The target was a decarboxylase from Gammaproteobacteria.

Target sequence: MPLTRIVLQEGRSEQALRTLSTLLHDTLVAEFAVPPDDCFQVIETLPAGRLIYDRHYLTGARSDNFILFLITAGKPRSREQKQNLYRALAARLHEVLGIHPDDVMIVIQFNTAEEWSFGGGKMFVPEAL

Starting nanobody, numbered sequentially along the chain: EVQLVESGGRLVRTGGSLRLSCAASGRTSSIVTIGWFRQAPGKEREVVAAIFLDDGTSWHADFVKGRFTISRDNAKNTVYLQMNSLKPEDTAVYYCAAYDLSLKGSTTFYWGQGTQVTVSS

Modelled complex:
């Protein structure tokens, strides 16, 4: 049930944005056990001056390649799963897109199934076995 | 499937130059990037540079900036790494790798077998 807002400065090609989306989704599948078809993302490209961040707070040096990942997830994940997600996403983005790990910021908000309506005006109810 | 074959690794002196080649064959239509990685003995593999096959844009790791240049020849399905101002710390096995959008889960790259680069003082 993750919904991710991906926030970055404009100027990347459509193929780069598709690759970014795929890298995020594959990492969520591998590290958060997300079903492969459970993909909800919003890519928000902003003009210069509309994404404001400190260049050094708790990291090395951030550049104009800074990317913010705001992940809302409908069930909790372990400390280890979160650590693995942060490491794997930063590594994949670096290896494929050349994004420095210091430019990757991730914030996760956990909620529950009752905070989700996938359509039809219905609250999500996980099936009991 | 995609097959990658590296060539051009050899012994060179400090300050020398070397050009590595990566020939790609097989089904390459879903390949997004071809890049170079290196691994020195006892160290983890690290990315050196990569190039997008659609528009030829490229990027280089900070530790090789200004010294190494990745390029491609689409007519031959070949990607090159021009290595200038070589240092002893550049000694490693250099691997070509292809990122394929059709791969899913934990397997994201096709890998070549590697070519040894040795930089002597």
């Amino acid at each position: 049930m993750p919904l991710t807002r991906i926030v970055l400065q404009e100027g990347r090609s459509e193929q780069a944005l598709r690759t970014l989306s795929t890298l995020l989704h594959d990492t969520l599948v591998a590290e958060f056990a997300v079903p492969p078809d459970d993909c909800f993302q919003v890519i928000e490209t902003l003009p210069a001056g509309r994404l404001i961040y400190d260049r050094h707070y708790l990291t090395g040096a951030r550049s104009d390649n800074f990317i913010l990942f705001l992940i809302t997830a409908g069930k909790p994940r372990s400390r280890e799963q979160k650590q693995n997600l942060y490491r794997a996403l930063a590594a994949r983005l670096h290896e494929v897109l050349g994004i420095h790990p210091d430019d990757v910021m991730i914030v996760i908000q956990f909620n529950t199934a009752e905070e989700w309506s996938f359509g039809g005006g219905k609250m999500f109810v996980p099936e009991a076995l | 499937e995609v097959q990658l074959v590296e060539s051009g690794g050899r012994l060179v002196r400090t300050g020398g130059s070397l050009r590595l080649s990566c020939a790609a064959s097989g089904r390459t239509s879903s390949i997004v990037t071809i890049g170079w990685f290196r691994q020195a003995p006892g160290k983890e593999r690290e990315v050196v540079a990569a190039i997008f096959l659609d528009d030829g844009t490229s990027w280089h790791a900070d530790f090789v900036k200004g010294r190494f240049t990745i390029s491609r020849d689409n007519a031959k399905n070949t990607v090159y790494l021009q290595m200038n101002s070589l240092k002893p710390e550049d000694t490693a096995v250099y691997y070509c790798a292809a990122y394929d959008l059709s791969l899913k889960g934990s397997t994201t790259f096709y890998w070549g077998q590697g070519t040894q680069v040795t930089v002597s003082s």

All structures and effects described here were computed, with none measured by experiment.

The first variant combined S106R and F109M in the nanobody's CDR3 loop, and it was expected to be a much weaker binder than the start. F109 had rested against the target's E95 and V96, while S106 only grazed its R92. The variant could not be placed reliably on the target. Losing the aromatic ring or adding a bulky arginine could have been responsible. The starting design remained the template, the best design so far and the base for the next swap.

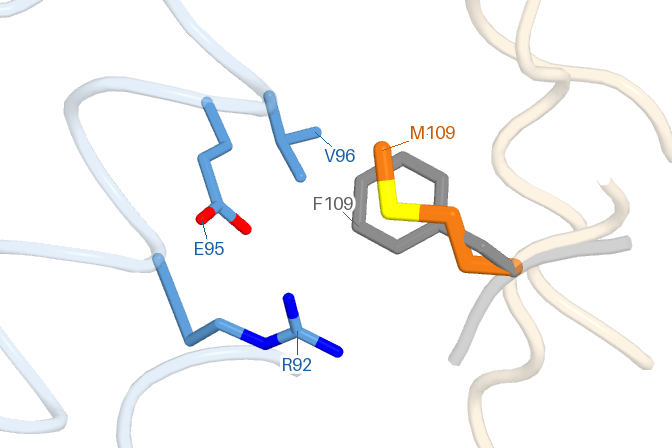
F109M near target R92, E95 and V96, with the old side chain in gray, the new one in orange and target residues in blue. These views use one predicted model apiece and draw its polar contacts as dashes; a bond that most other predictions lack is treated as absent in the text.

T33F, in CDR1, was also expected to give a much weaker binder. The threonine had made only slight contact with the target's V96, and with phenylalanine no dependable model of the complex emerged. The large ring may have needed more room than this spot offered.

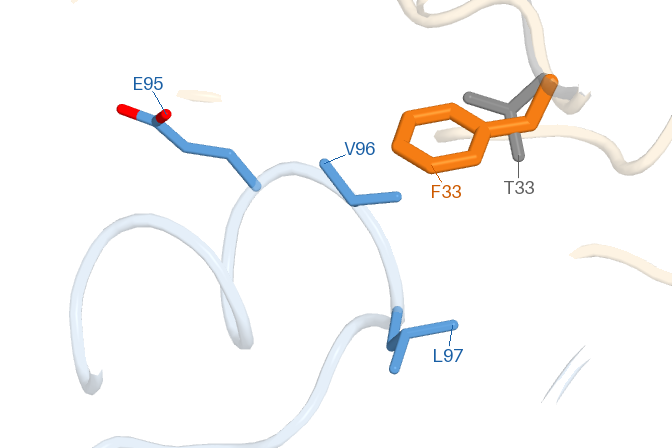
T33F laid onto the earlier design's pose, beside target E95, V96 and L97.

With T33N at the same position, the nanobody was expected to be a stronger binder. Where threonine had brushed the target's V96, asparagine formed a hydrogen bond to that residue's backbone. Even a hydrophobic residue has polar backbone atoms, and the amide's longer reach probably let it use them. Elsewhere, binder V47 lost contact with target H94, and binder F109 with target E95. This variant became the template.

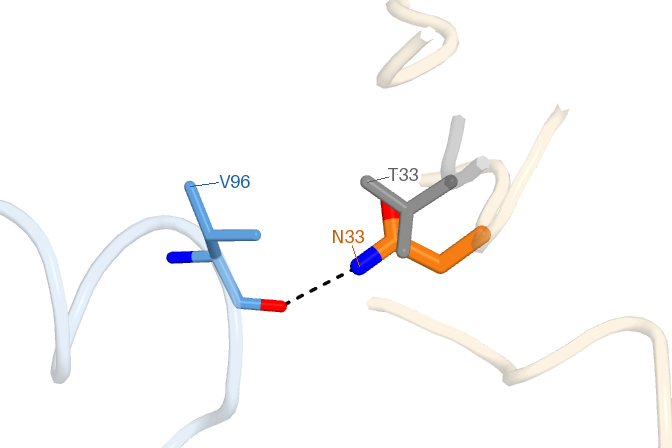
T33N next to the target's V96.

The nearby CDR1 swap I31Q was expected to make a far weaker binder. I31 had only skimmed the target's Q15, yet the glutamine variant had no reliable placement. So light a contact did not explain so large a loss, though the isoleucine may have helped hold the loop in shape.

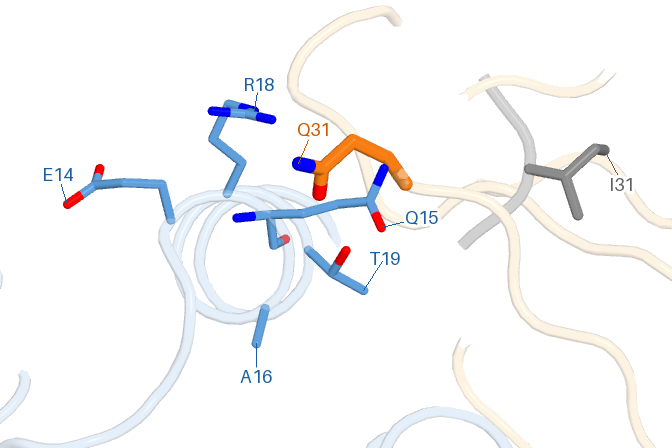
I31Q laid onto the earlier design's pose, near target Q15, R18 and T19.

A variant pairing G105R and T107G in CDR3 was expected to be a stronger binder. Neither original residue had kept a consistent contact with the target. The new arginine formed a salt bridge with the target's D37 and lay against its C39, while G107 lightly touched its T22 and D26. Arginine's length and positive charge suited an acidic partner, and glycine may have let the loop settle closer, but their contributions could not be separated. Both swaps joined T33N in the template.

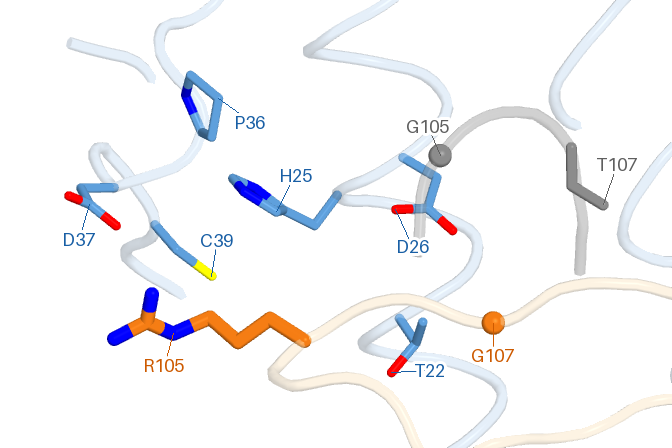
G105R and T107G near target T22, D26, D37 and C39, with the old binder laid onto the new pose.

Y99T and S106H, both in CDR3, were together expected to yield a weaker binder. In the template, Y99 lay against the target's T19 and V96, and S106 now made a hydrogen bond to its D26. The smaller threonine reached only V96, and the histidine merely grazed target D26 and R92. Binder V47 regained target H94, but the binder's D54, D62 and R105 lost their contacts with the target's S13, H100 and C39, respectively. Either swap could have loosened the fit, and neither was kept.

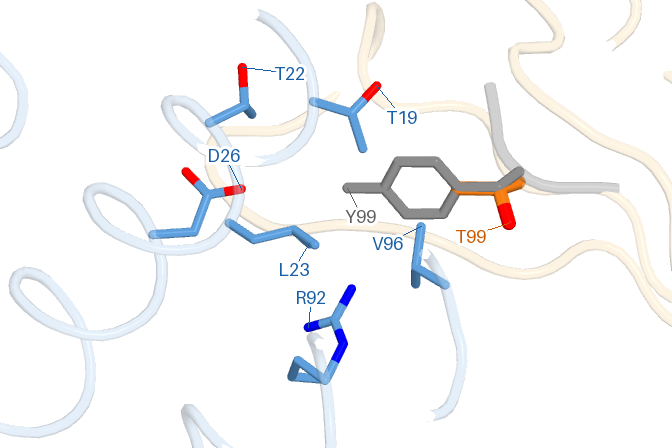
Y99T with target residues including T19, L23 and V96.

In CDR2, F52H was expected to produce a weaker binder. Both rings sat against the target's L97, but the more polar histidine was probably a poorer partner for leucine. Binder W59 traded its packing against target H94 and E95 for contact with V96 and a hydrogen bond to the H94 backbone. Binder V47 also gained H94, while R105 lost the target's C39.

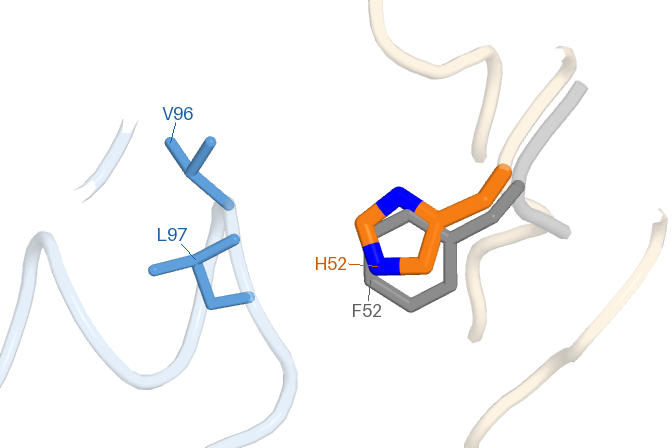
F52H beside the target's V96 and L97.

The CDR3 variant L101Y was expected to be a weaker binder as well. Leucine had nestled against R18, T19 and T22 on a target helix, whereas tyrosine held only T22. The binder also lost the hydrogen bond from D62 to target H100 and the contact from R105 to target C39. A compact, branched side chain seemed to fit this helix better than a long, flat ring.

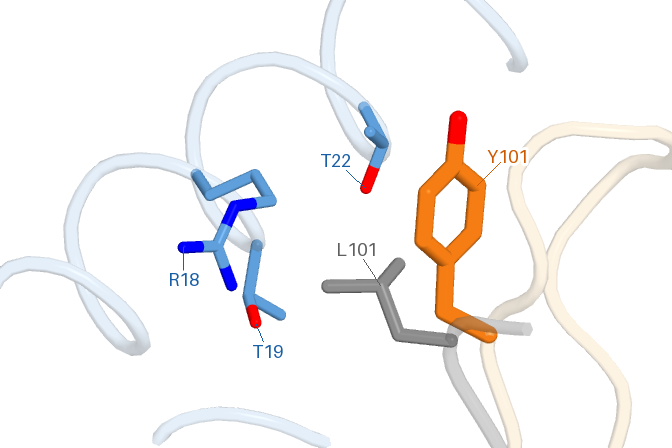
L101Y alongside target R18, T19 and T22.

V32I added a single carbon in CDR1, and the result was expected to be a weaker binder. Isoleucine leaned on the target's Q15 just as valine had, and binder V47 gained contact with target H94. The contacts offered no clear reason for the decline, and valine stayed.

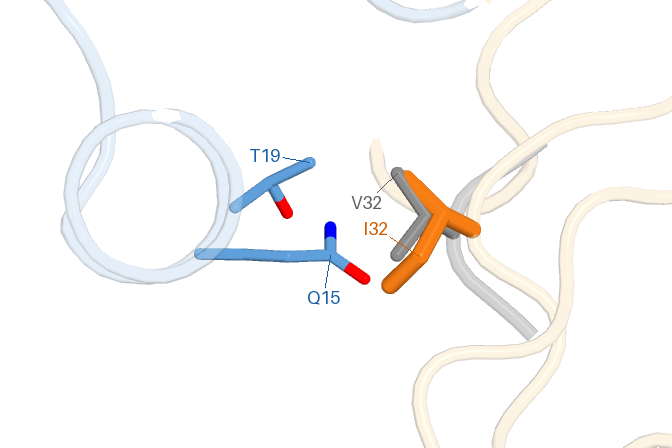
V32I near the target's Q15 and T19.

With D54H in CDR2, the nanobody was expected to bind about as well as the template. Aspartate had made a hydrogen bond to the target's S13 and rested against its Q15, while histidine made a hydrogen bond to Q15 instead. One polar interaction apparently stood in for another, and the template kept D54.

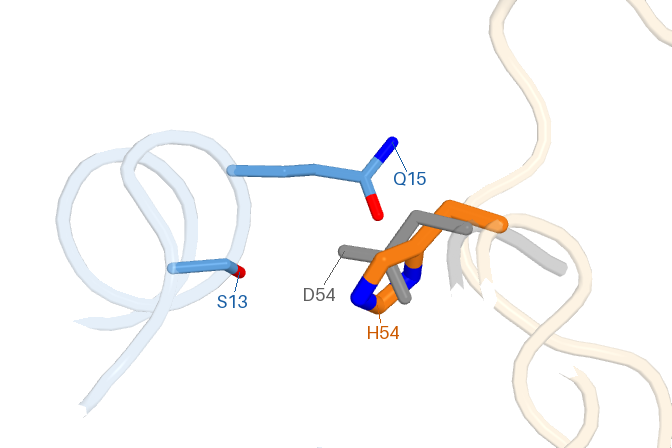
D54H with target S13 and Q15.

Combining Y99I with L101Y in CDR3 was expected to give a much weaker binder. The original residues had together covered the target's R18, T19, T22 and V96, and the variant yielded no trustworthy binding arrangement. L101Y alone had carried a smaller penalty, which suggested that replacing Y99 added to the harm.

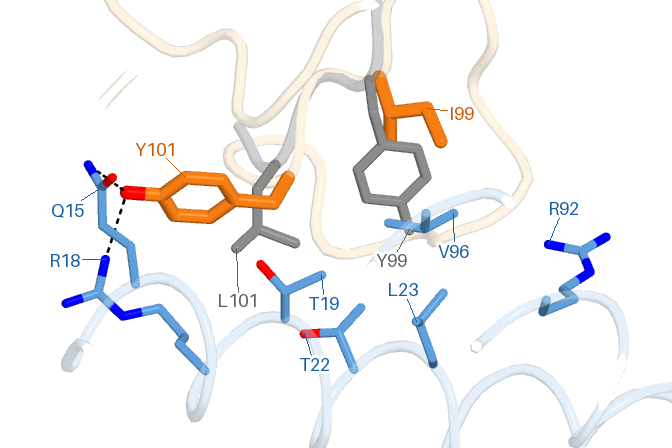
Y99I and L101Y among target residues including R18, T19, T22 and V96.

A variant with Y99H and S106L was likewise expected to be a far weaker binder. Histidine offered a smaller, more polar ring where tyrosine had met the target's T19 and V96, and a leucine side chain could not reproduce serine's hydrogen bond to target D26. The modelled complex was too uncertain to show which change mattered more.

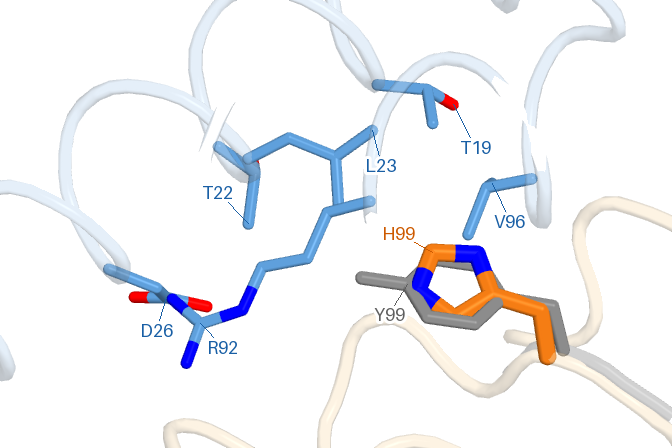
Y99H near target T19, L23 and V96.

Y99R on its own was expected to make a much weaker binder. With arginine replacing the ring that had touched the target's T19 and V96, the nanobody could not be positioned with confidence. This swap isolated position 99 and suggested that a flexible, charged side chain was ill suited to that largely nonpolar patch.

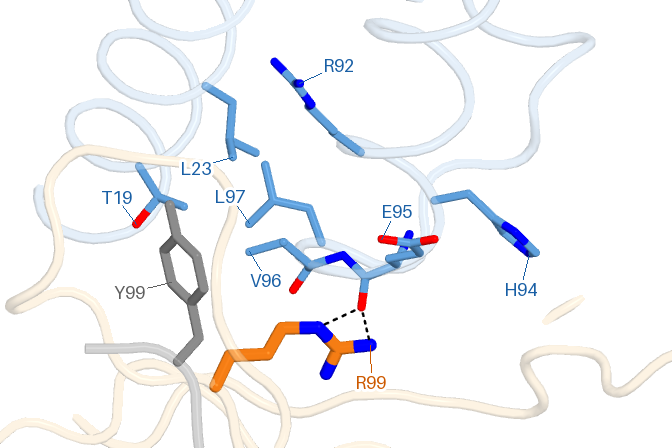
Y99R with target T19, L23 and the stretch from H94 to L97.

Y99K together with S106T was also expected to give a much weaker binder. Lysine put a charge where tyrosine had met the target's T19 and V96, while threonine kept a hydroxyl where serine had bonded to its D26. No reliable structure showed the new contacts. The arginine result made lysine the likelier cause, although S106T was not tested alone.

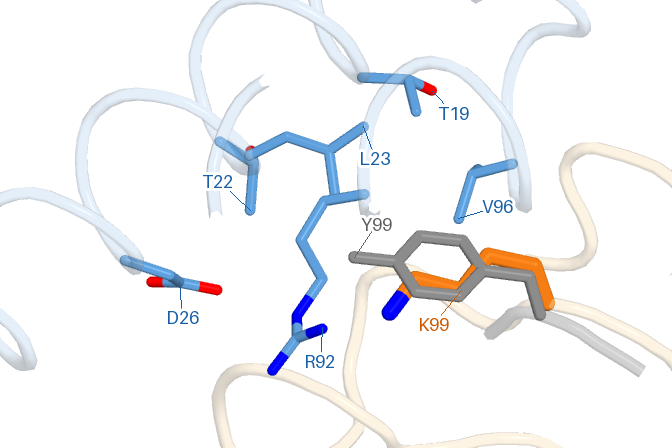
Y99K beside target T19, L23 and V96.

The variant carrying Y99F and L101F was expected to be a far weaker binder. F99 retained the target's T19 and V96 and added its L23. F101 kept target R18 and T22 but lost T19, and binder R105 came away from target C39. These modest shifts did not fully explain the size of the drop. A ring at 101 may again have fitted poorly, or the hydroxyl of Y99 may have mattered.

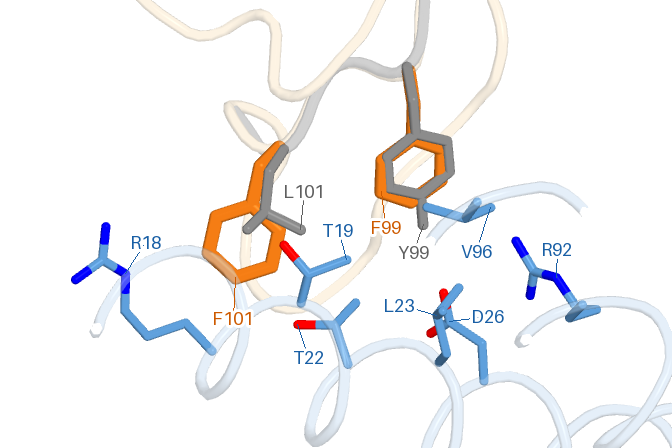
Y99F and L101F near target R18, T19, T22, L23 and V96.

Back in CDR2, F52L was expected to make a stronger binder. Leucine lay against the target's L97 as phenylalanine had, and binder N33 gained a hydrogen bond to the backbone of target E95. Binder W59 exchanged its packing against target H94 and E95 for contact with V96 and a hydrogen bond to the H94 backbone. Because W59 had shifted the same way with F52H, that movement alone could not explain the gain. A smaller side chain that stayed hydrophobic may have allowed a closer fit. The swap was kept.

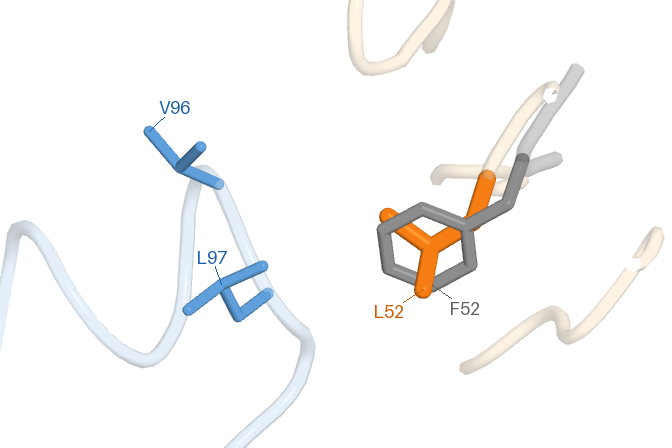
F52L next to target V96 and L97.

That variant was the best overall. It carried T33N, F52L, G105R and T107G, and was expected to be a much stronger binder than the start, with a confidently modelled interface.

Final sequence: EVQLVESGGRLVRTGGSLRLSCAASGRTSSIVNIGWFRQAPGKEREVVAAILLDDGTSWHADFVKGRFTISRDNAKNTVYLQMNSLKPEDTAVYYCAAYDLSLKRSGTFYWGQGTQVTVSS

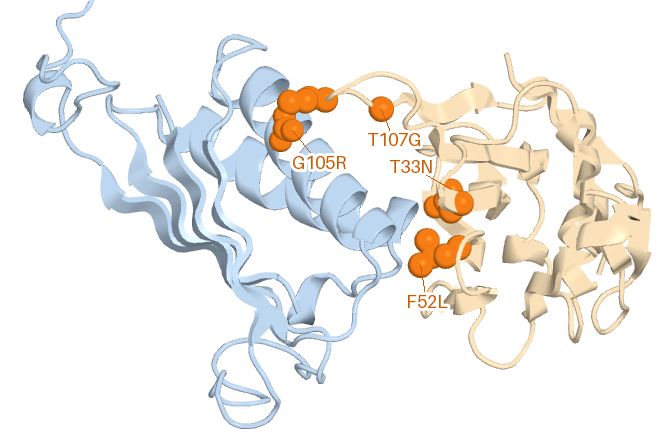
The whole final complex, with the target in pale blue, the binder in pale orange and side chains that differ from the start as orange spheres.

The predictions favored a binder that covered the target's H94 to G98 stretch with hydrophobic side chains and made hydrogen bonds to its backbone. Binder F37, V47, L52, W59, Y99 and F109 supplied the packing, while N33 and W59 supplied the bonds. Among the residues tried, a small amide did best at 33, an aliphatic side chain at 52 and tyrosine at 99, where it also reached target L23. Against the target helix bearing T19 and T22, the preference was for compact, branched residues: valine at 32 and leucine at 101.

Around that core, the predictions favored arginine at 105 together with glycine at 107. In the final model, R105 lay against target C39, although its earlier salt bridge was no longer evident, and the G107 backbone bonded to target D26. Binder D54 and D62 added hydrogen bonds to target S13 and H100, with histidine also tolerated at 54.

The changes to avoid, by these predictions, were aromatic rings at 33 or 101, a positive charge at 99, histidine at 52, glutamine at 31 and isoleucine at 32. Every variant that altered S106 or F109 also fared worse, but those swaps always came with another, so their individual roles remained unresolved.